# Side-chain replacements in a nanobody against a DUF4810 protein

The target is a DUF4810 domain-containing protein from Aliiglaciecola litoralis: MYYWGNYSSTLYHYKKNLTDEKLAEHKKSLLEIITKSNELELNTPPGVYAELGYIYYNAGDFIKAEEYISLEAKTYPESQYFMNQILLKINENK

The starting binder is a nanobody of 114 residues: QVQLVETGGGLVQPGGSLRLSCTASGFISSNDAMTWYRQAPGKQRELVAVIIGSDGRANYTDSVRGRFTISRDNTKNMVYLQMNSLKPEDTAVYYCNVNYDDSWGQGTQVTVSS

This is the structural model for those sequences.
Amino acid sequence: MYYWGNYSSTLYHYKKNLTDEKLAEHKKSLLEIITKSNELELNTPPGVYAELGYIYYNAGDFIKAEEYISLEAKTYPESQYFMNQILLKINENK
Amino acid sequence: QVQLVETGGGLVQPGGSLRLSCTASGFISSNDAMTWYRQAPGKQRELVAVIIGSDGRANYTDSVRGRFTISRDNTKNMVYLQMNSLKPEDTAVYYCNVNYDDSWGQGTQVTVSS
């Protein structure tokens, strides 16, 4: 069981109009999913940590990017291969 | 909670080899990724090598690919890093880690100098 909140809506609107405003709205949705998932004693849904990691990476915050990509790999073992490729890329931009 | 002890570090000349070992006490699942990181003076800790828990594949940062080999022995809760063709740039404290946990051992110093 996962809490997805407004994920589908904010993703759609961001992909339709790739502005900083729509990105900020989608990022807020992702953060809310984490907070609400903790309150509901649920795991953060697959991919939510990874998306936050990508957002921080593209913004140049490599510390936060590494933190969230590592959380995805820790939470979902099936993601480890792809998450480690991203972690290695983050290393290259230090 | 897993306790980690890294050993096998030392002083070697460029071109030399070292084999690092990591002994883990506590529970380690076959699905846990096992990793080696390193931290040079004044730099952030960086990922060096990983062995993926879900399928056993290894991957490496570009600067060590072809020179370093990560392996694991699940029956002994051990992870190894074979380091060949060592360069001065490889000088660092080396740390192992289990499944991206925030618990770290003391590390083992590797110094490559002529």

All structures and binding effects here are inferred by computation rather than observed. Numbering runs sequentially along each chain, with no antibody scheme.

The site is largely helical. The binder's CDR2 loop faces target Q80, Y81, N84 and L88, while CDR3 lies against S70, A73, K74, N84 and L87. CDR1 also reaches target Q80, and the framework approaches L88, N91 and E92.

## Round 1: R57P

Binder R57, in CDR2, rests against target Y81. There is reason to expect that R57P makes binding much weaker. No reliable binding pose emerges, perhaps because proline lacks arginine's reach and charge, both useful beside an aromatic ring. The starting design remains the running best.

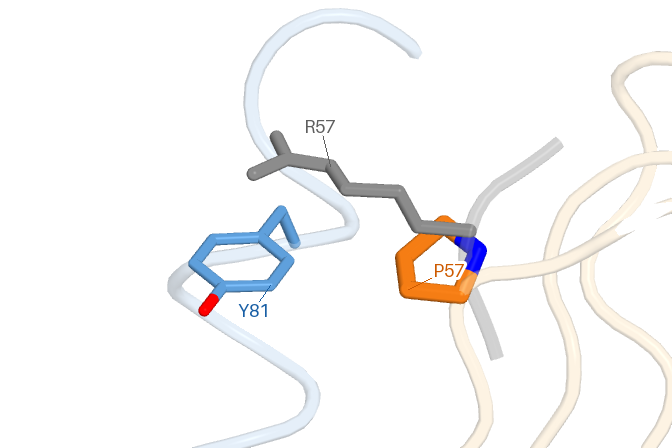
R57P near target Y81, with the old side chain gray, the new one orange and target residues blue. Here and below, any dashes link polar atoms that lie close in one sampled model; the text follows the consensus of the predictions, so the two can differ.

## Round 2: S54L

Binder S54, in CDR2, only grazes target P77 and Q80. Against the running best, S54L is predicted to be far worse and is dropped. The binder's placement becomes uncertain, a loss that serine's faint contacts do not explain.

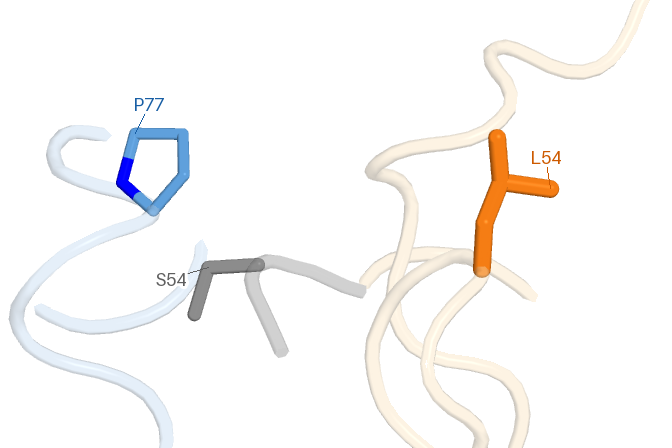
S54L near target P77, overlaid on the earlier design's pose.

## Round 3: R57L

Leucine now replaces binder R57, the neighbour of target Y81. Predicted binding under R57L is severely impaired, so arginine stays. No convincing complex forms, which suggests that a hydrophobic side chain alone cannot stand in for it.

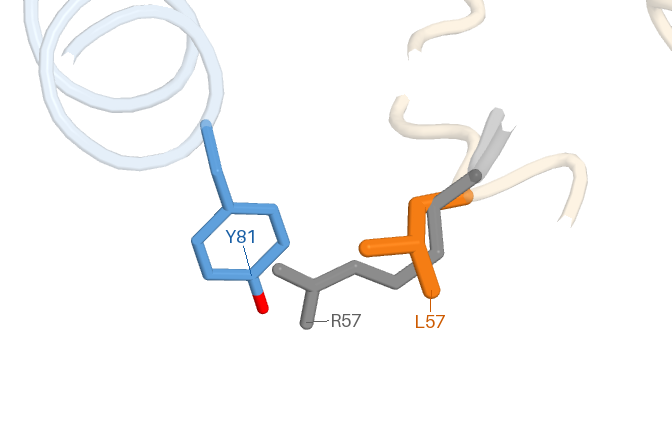
R57L beside target Y81.

## Round 4: N59R

Binder N59, in CDR2, touches target L88. N59R is expected to make binding much weaker and is set aside. The pose is unresolved; a long, charged side chain may fit poorly beside leucine where a compact amide sits.

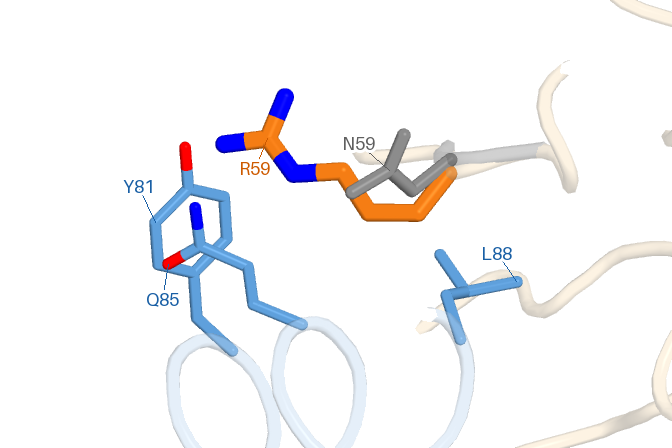
N59R on the earlier design's pose, with target Y81, Q85 and L88.

## Round 5: S54D

Aspartate puts a negative charge at binder S54, which brushes target P77 and Q80. Compared with the running best, S54D is computed to be far worse. There is no dependable pose from which to read a cause, and the starting design stands.

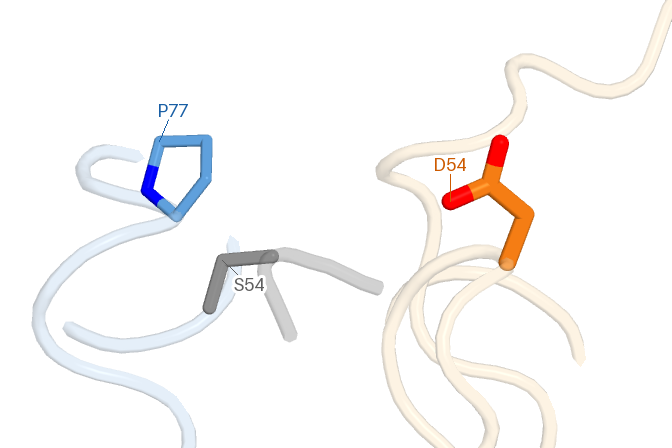
S54D near target P77, superimposed on the earlier design's pose.

## Round 6: I52D

Binder I52, in CDR2, lies against target Q80, Y81 and N84. Predicted binding under I52D is improved, and this becomes the running best.

D52 keeps only the Q80 contact. Elsewhere, binder N99 comes against target K74, while binder D101 loses its salt bridge to that lysine. A short polar group may suit the glutamine amide better than a hydrocarbon does, though the contacts alone do not explain the gain.

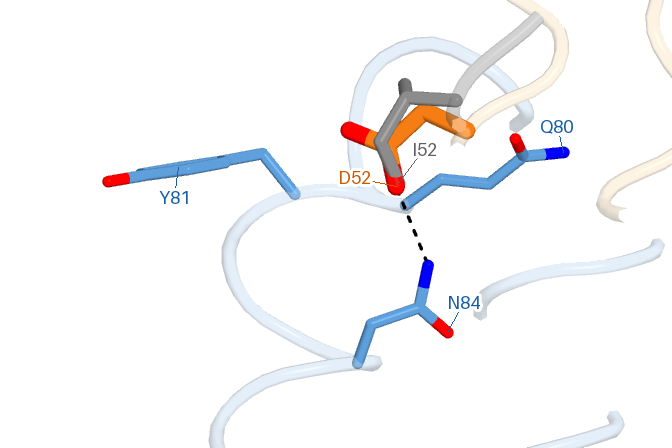
I52D with target Q80, Y81 and N84.

## Round 7: D52E

The new binder D52 touches target Q80. There is reason to expect that D52E greatly weakens binding, so aspartate stays. The variant cannot be placed reliably. Glutamate keeps the charge and adds one methylene, which suggests that length and shape matter here.

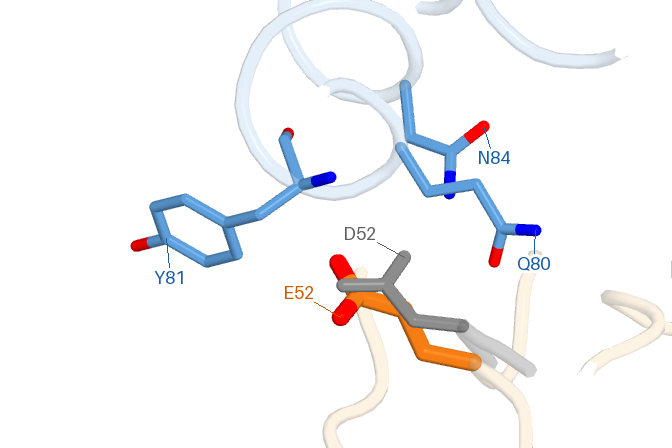
D52E with target Q80, Y81 and N84.

## Round 8: N99S

Binder N99, in CDR3, leans on target K74. Relative to the running best, N99S is predicted to be far worse and is discarded. No clear pose results. Asparagine may help shape CDR3 in a way that serine cannot.

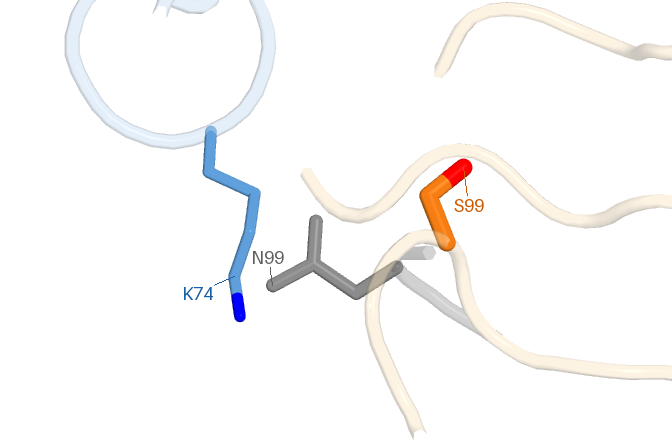
N99S near target K74, overlaid on the earlier design's pose.

## Round 9: S54I

In the running best, binder S54 hydrogen-bonds to the backbone of target P77. Predicted binding under S54I is roughly preserved, and the replacement is not carried forward.

I54 rests against P77, possibly offsetting the lost hydrogen bond, while binder N31 loses contact with target P77 and binder N99 with target K74. The similarly sized leucine was tried before I52D, so either shape or background could explain their different outcomes.

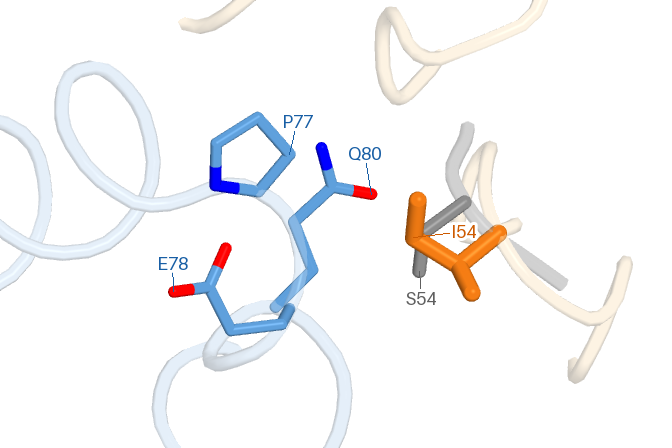
S54I with target P77, E78 and Q80.

## Round 10: N99A and Y100L

In CDR3, binder N99 touches target K74, while binder Y100 covers target S70, A73, K74 and L87 and hydrogen-bonds to N84. Against the running best, N99A with Y100L is modelled as far worse, and neither is kept. The pose is uncertain. Losing tyrosine's ring and hydroxyl is a plausible cause, but either replacement could be responsible.

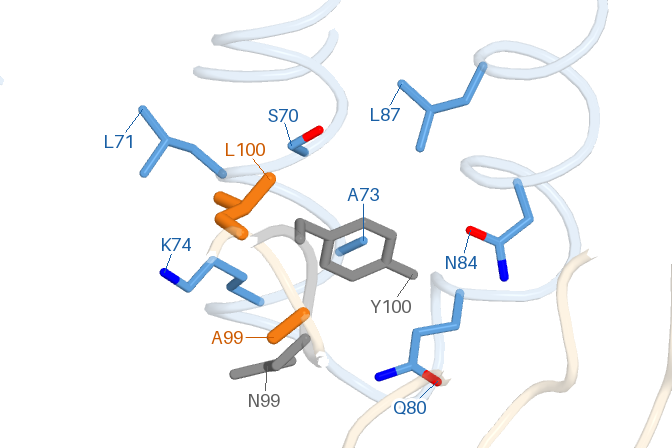
N99A and Y100L on the earlier design's pose, with target S70, L71, A73, K74, Q80, N84 and L87.

## Round 11: G53M

Binder G53, in CDR2, hydrogen-bonds through its backbone to target Q80. Modelled binding under G53M is badly impaired, so glycine stays. No trustworthy arrangement appears; a side chain may crowd the turn or distort the backbone that makes this bond.

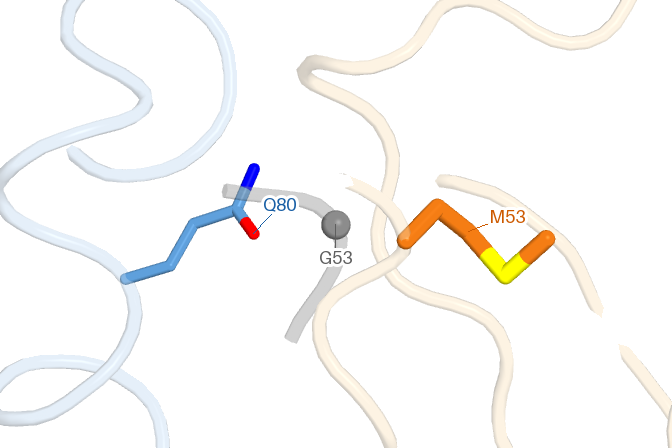
G53M near target Q80, superimposed on the earlier design's pose.

## Round 12: R57W

Tryptophan replaces binder R57, which still meets target Y81. R57W is expected to make binding much weaker and is dropped. The binder has no settled placement. As proline, leucine and tryptophan all fare poorly, arginine's charge or flexible reach probably matters.

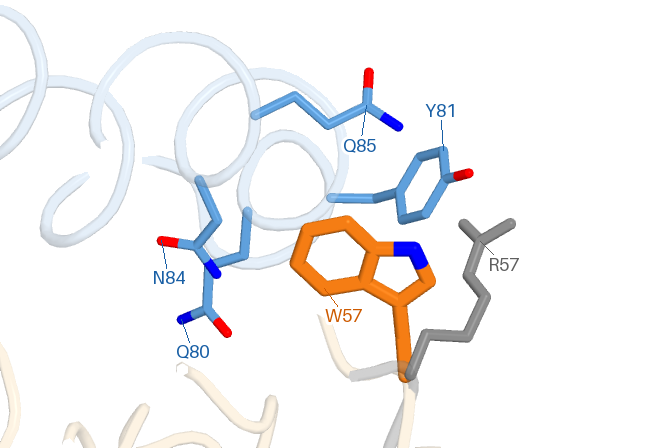
R57W on the earlier design's pose, with target Q80, Y81, N84 and Q85.

## Round 13: G53L

Leucine replaces binder G53, whose backbone bonds to target Q80. Compared with the running best, G53L is predicted to be far worse and is not kept. As with methionine, the pose is unresolved, supporting the inference that this turn needs glycine's small size or flexibility.

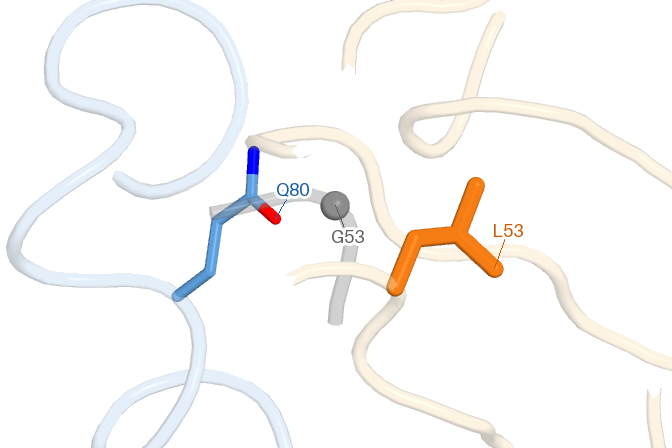
G53L beside target Q80.

## Round 14: N31D and S54P

Binder N31, in CDR1, touches target P77 and makes a backbone hydrogen bond to Q80; binder S54 bonds to the backbone of P77. Predicted binding under N31D with S54P is improved, and both join I52D in the running best.

D31 keeps asparagine's contacts, and P54 trades the hydrogen bond for packing against P77. Proline may steady the CDR2 turn, but neither replacement can be credited alone. Binder N99 again loses target K74, so that contact appears dispensable.

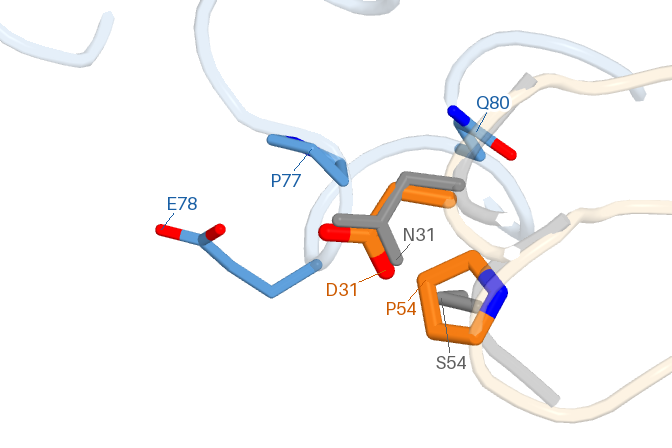
N31D and S54P with target P77, E78 and Q80.

## Round 15: N59F and N99E

Binder N59 contacts target L88, and binder N99 now only skims target K74 and Q80. There is reason to expect that N59F with N99E makes binding much weaker, so both asparagines stay.

F59 spreads over target Y81, N84, Q85 and L88, and E99 meets K74. These added contacts do not explain the loss, which cannot be assigned to either replacement. A broader interface is not necessarily a better one.

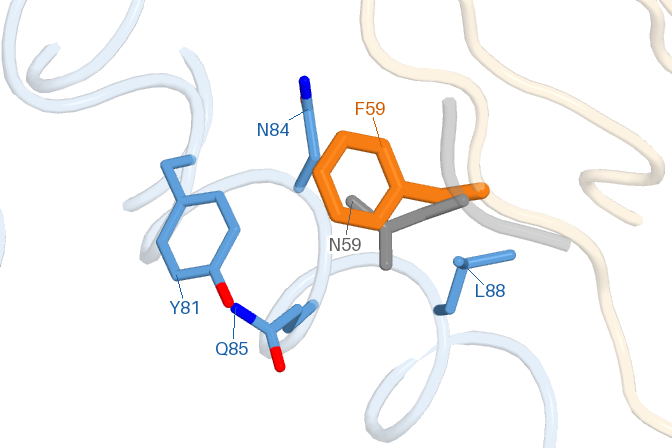
N59F with target Y81, N84, Q85 and L88.

## Round 16: Y100I

Binder Y100 spans target S70, A73, K74 and L87 and hydrogen-bonds to N84. Against the running best, Y100I is computed to be far worse and is discarded. No reliable pose remains. Isoleucine, like leucine, lacks the flat ring and hydroxyl that probably let tyrosine bridge this surface.

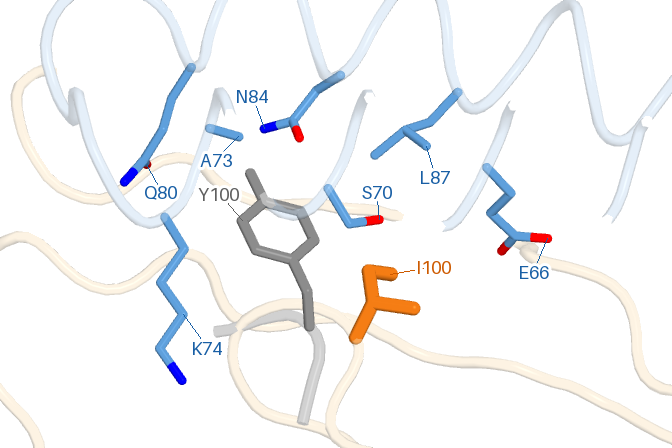
Y100I with target E66, S70, A73, K74, Q80, N84 and L87.

## Round 17: V50T

Binder V50, in CDR2, sits against target N84. Predicted binding under V50T is improved, and it enters the running best.

T50 keeps that contact, while binder A33 gains packing against target Q80 and binder Y100 against N84. Threonine has nearly valine's shape, and its hydroxyl may suit the neighbouring amide, although no new hydrogen bond appears.

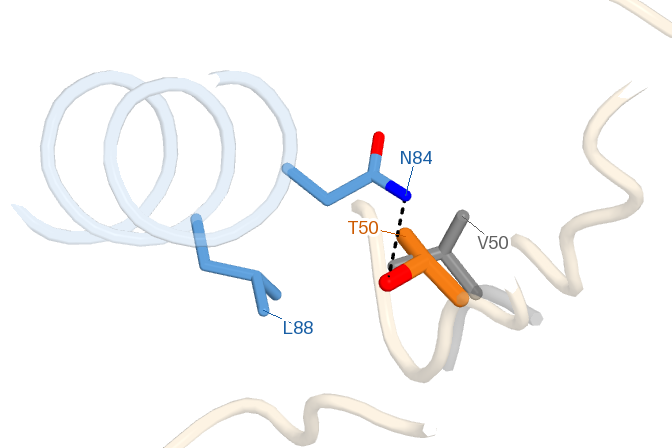
V50T with target N84 and L88.

## Round 18: T50R

Arginine replaces binder T50, which touches target N84. T50R is expected to make binding much weaker, so threonine stays. The complex is no longer well defined, probably because a space suited to valine or threonine cannot hold a long, charged side chain.

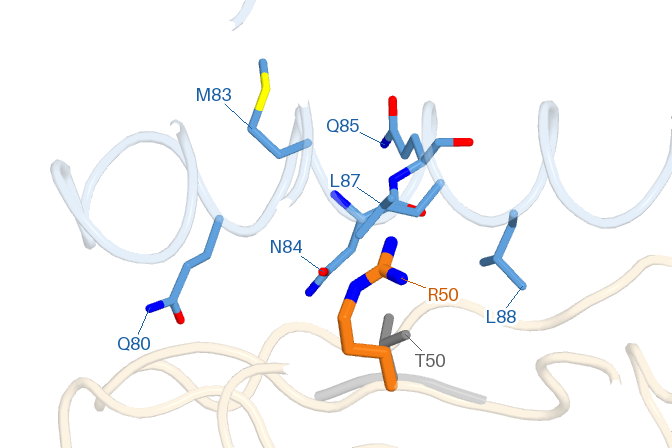
T50R on the earlier design's pose, with target Q80, M83, N84, Q85, L87 and L88.

## The final design

The overall best carries N31D, V50T, I52D and S54P: QVQLVETGGGLVQPGGSLRLSCTASGFISSDDAMTWYRQAPGKQRELVATIDGPDGRANYTDSVRGRFTISRDNTKNMVYLQMNSLKPEDTAVYYCNVNYDDSWGQGTQVTVSS

It is predicted to bind far better than the starting design, with moderate confidence in the modelled interface.

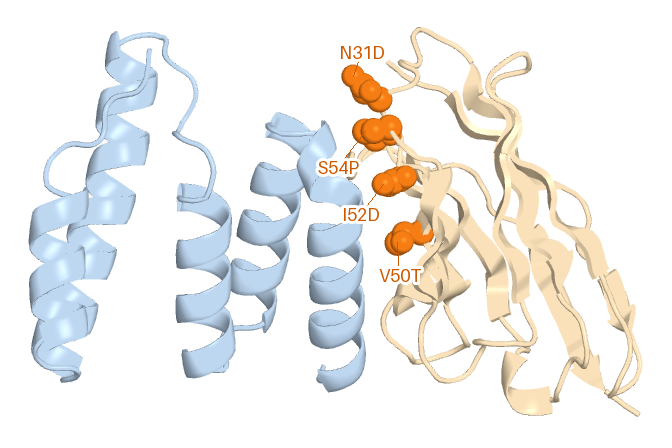
The final complex, with the target pale blue, the binder pale orange and side chains that differ from the start as orange spheres.

## What this target wants from a binder

The predictions favor small, mostly polar binder residues around target Q80 and N84: threonine at 50, aspartate at 52, and glycine at 53 with its backbone hydrogen bond. Beside target P77 they favor binder D31 and P54, supported only as a pair.

Around this centre, they favor keeping binder Y100 for its broad ring contact and bond to target N84, binder R57 against target Y81, and the binder's compact asparagines at 59 and 99. Framework L47 adds packing against target L87, L88 and N91, and binder T61 and D62 hydrogen-bond to target E92, though these positions are untested.

The predictions argue against long side chains at binder positions 50, 53 and 59, even one extra methylene on D52, and hydrophobic substitutes for R57 or aliphatic ones for Y100. On this surface, they favor modest adjustments of shape and polarity over added bulk.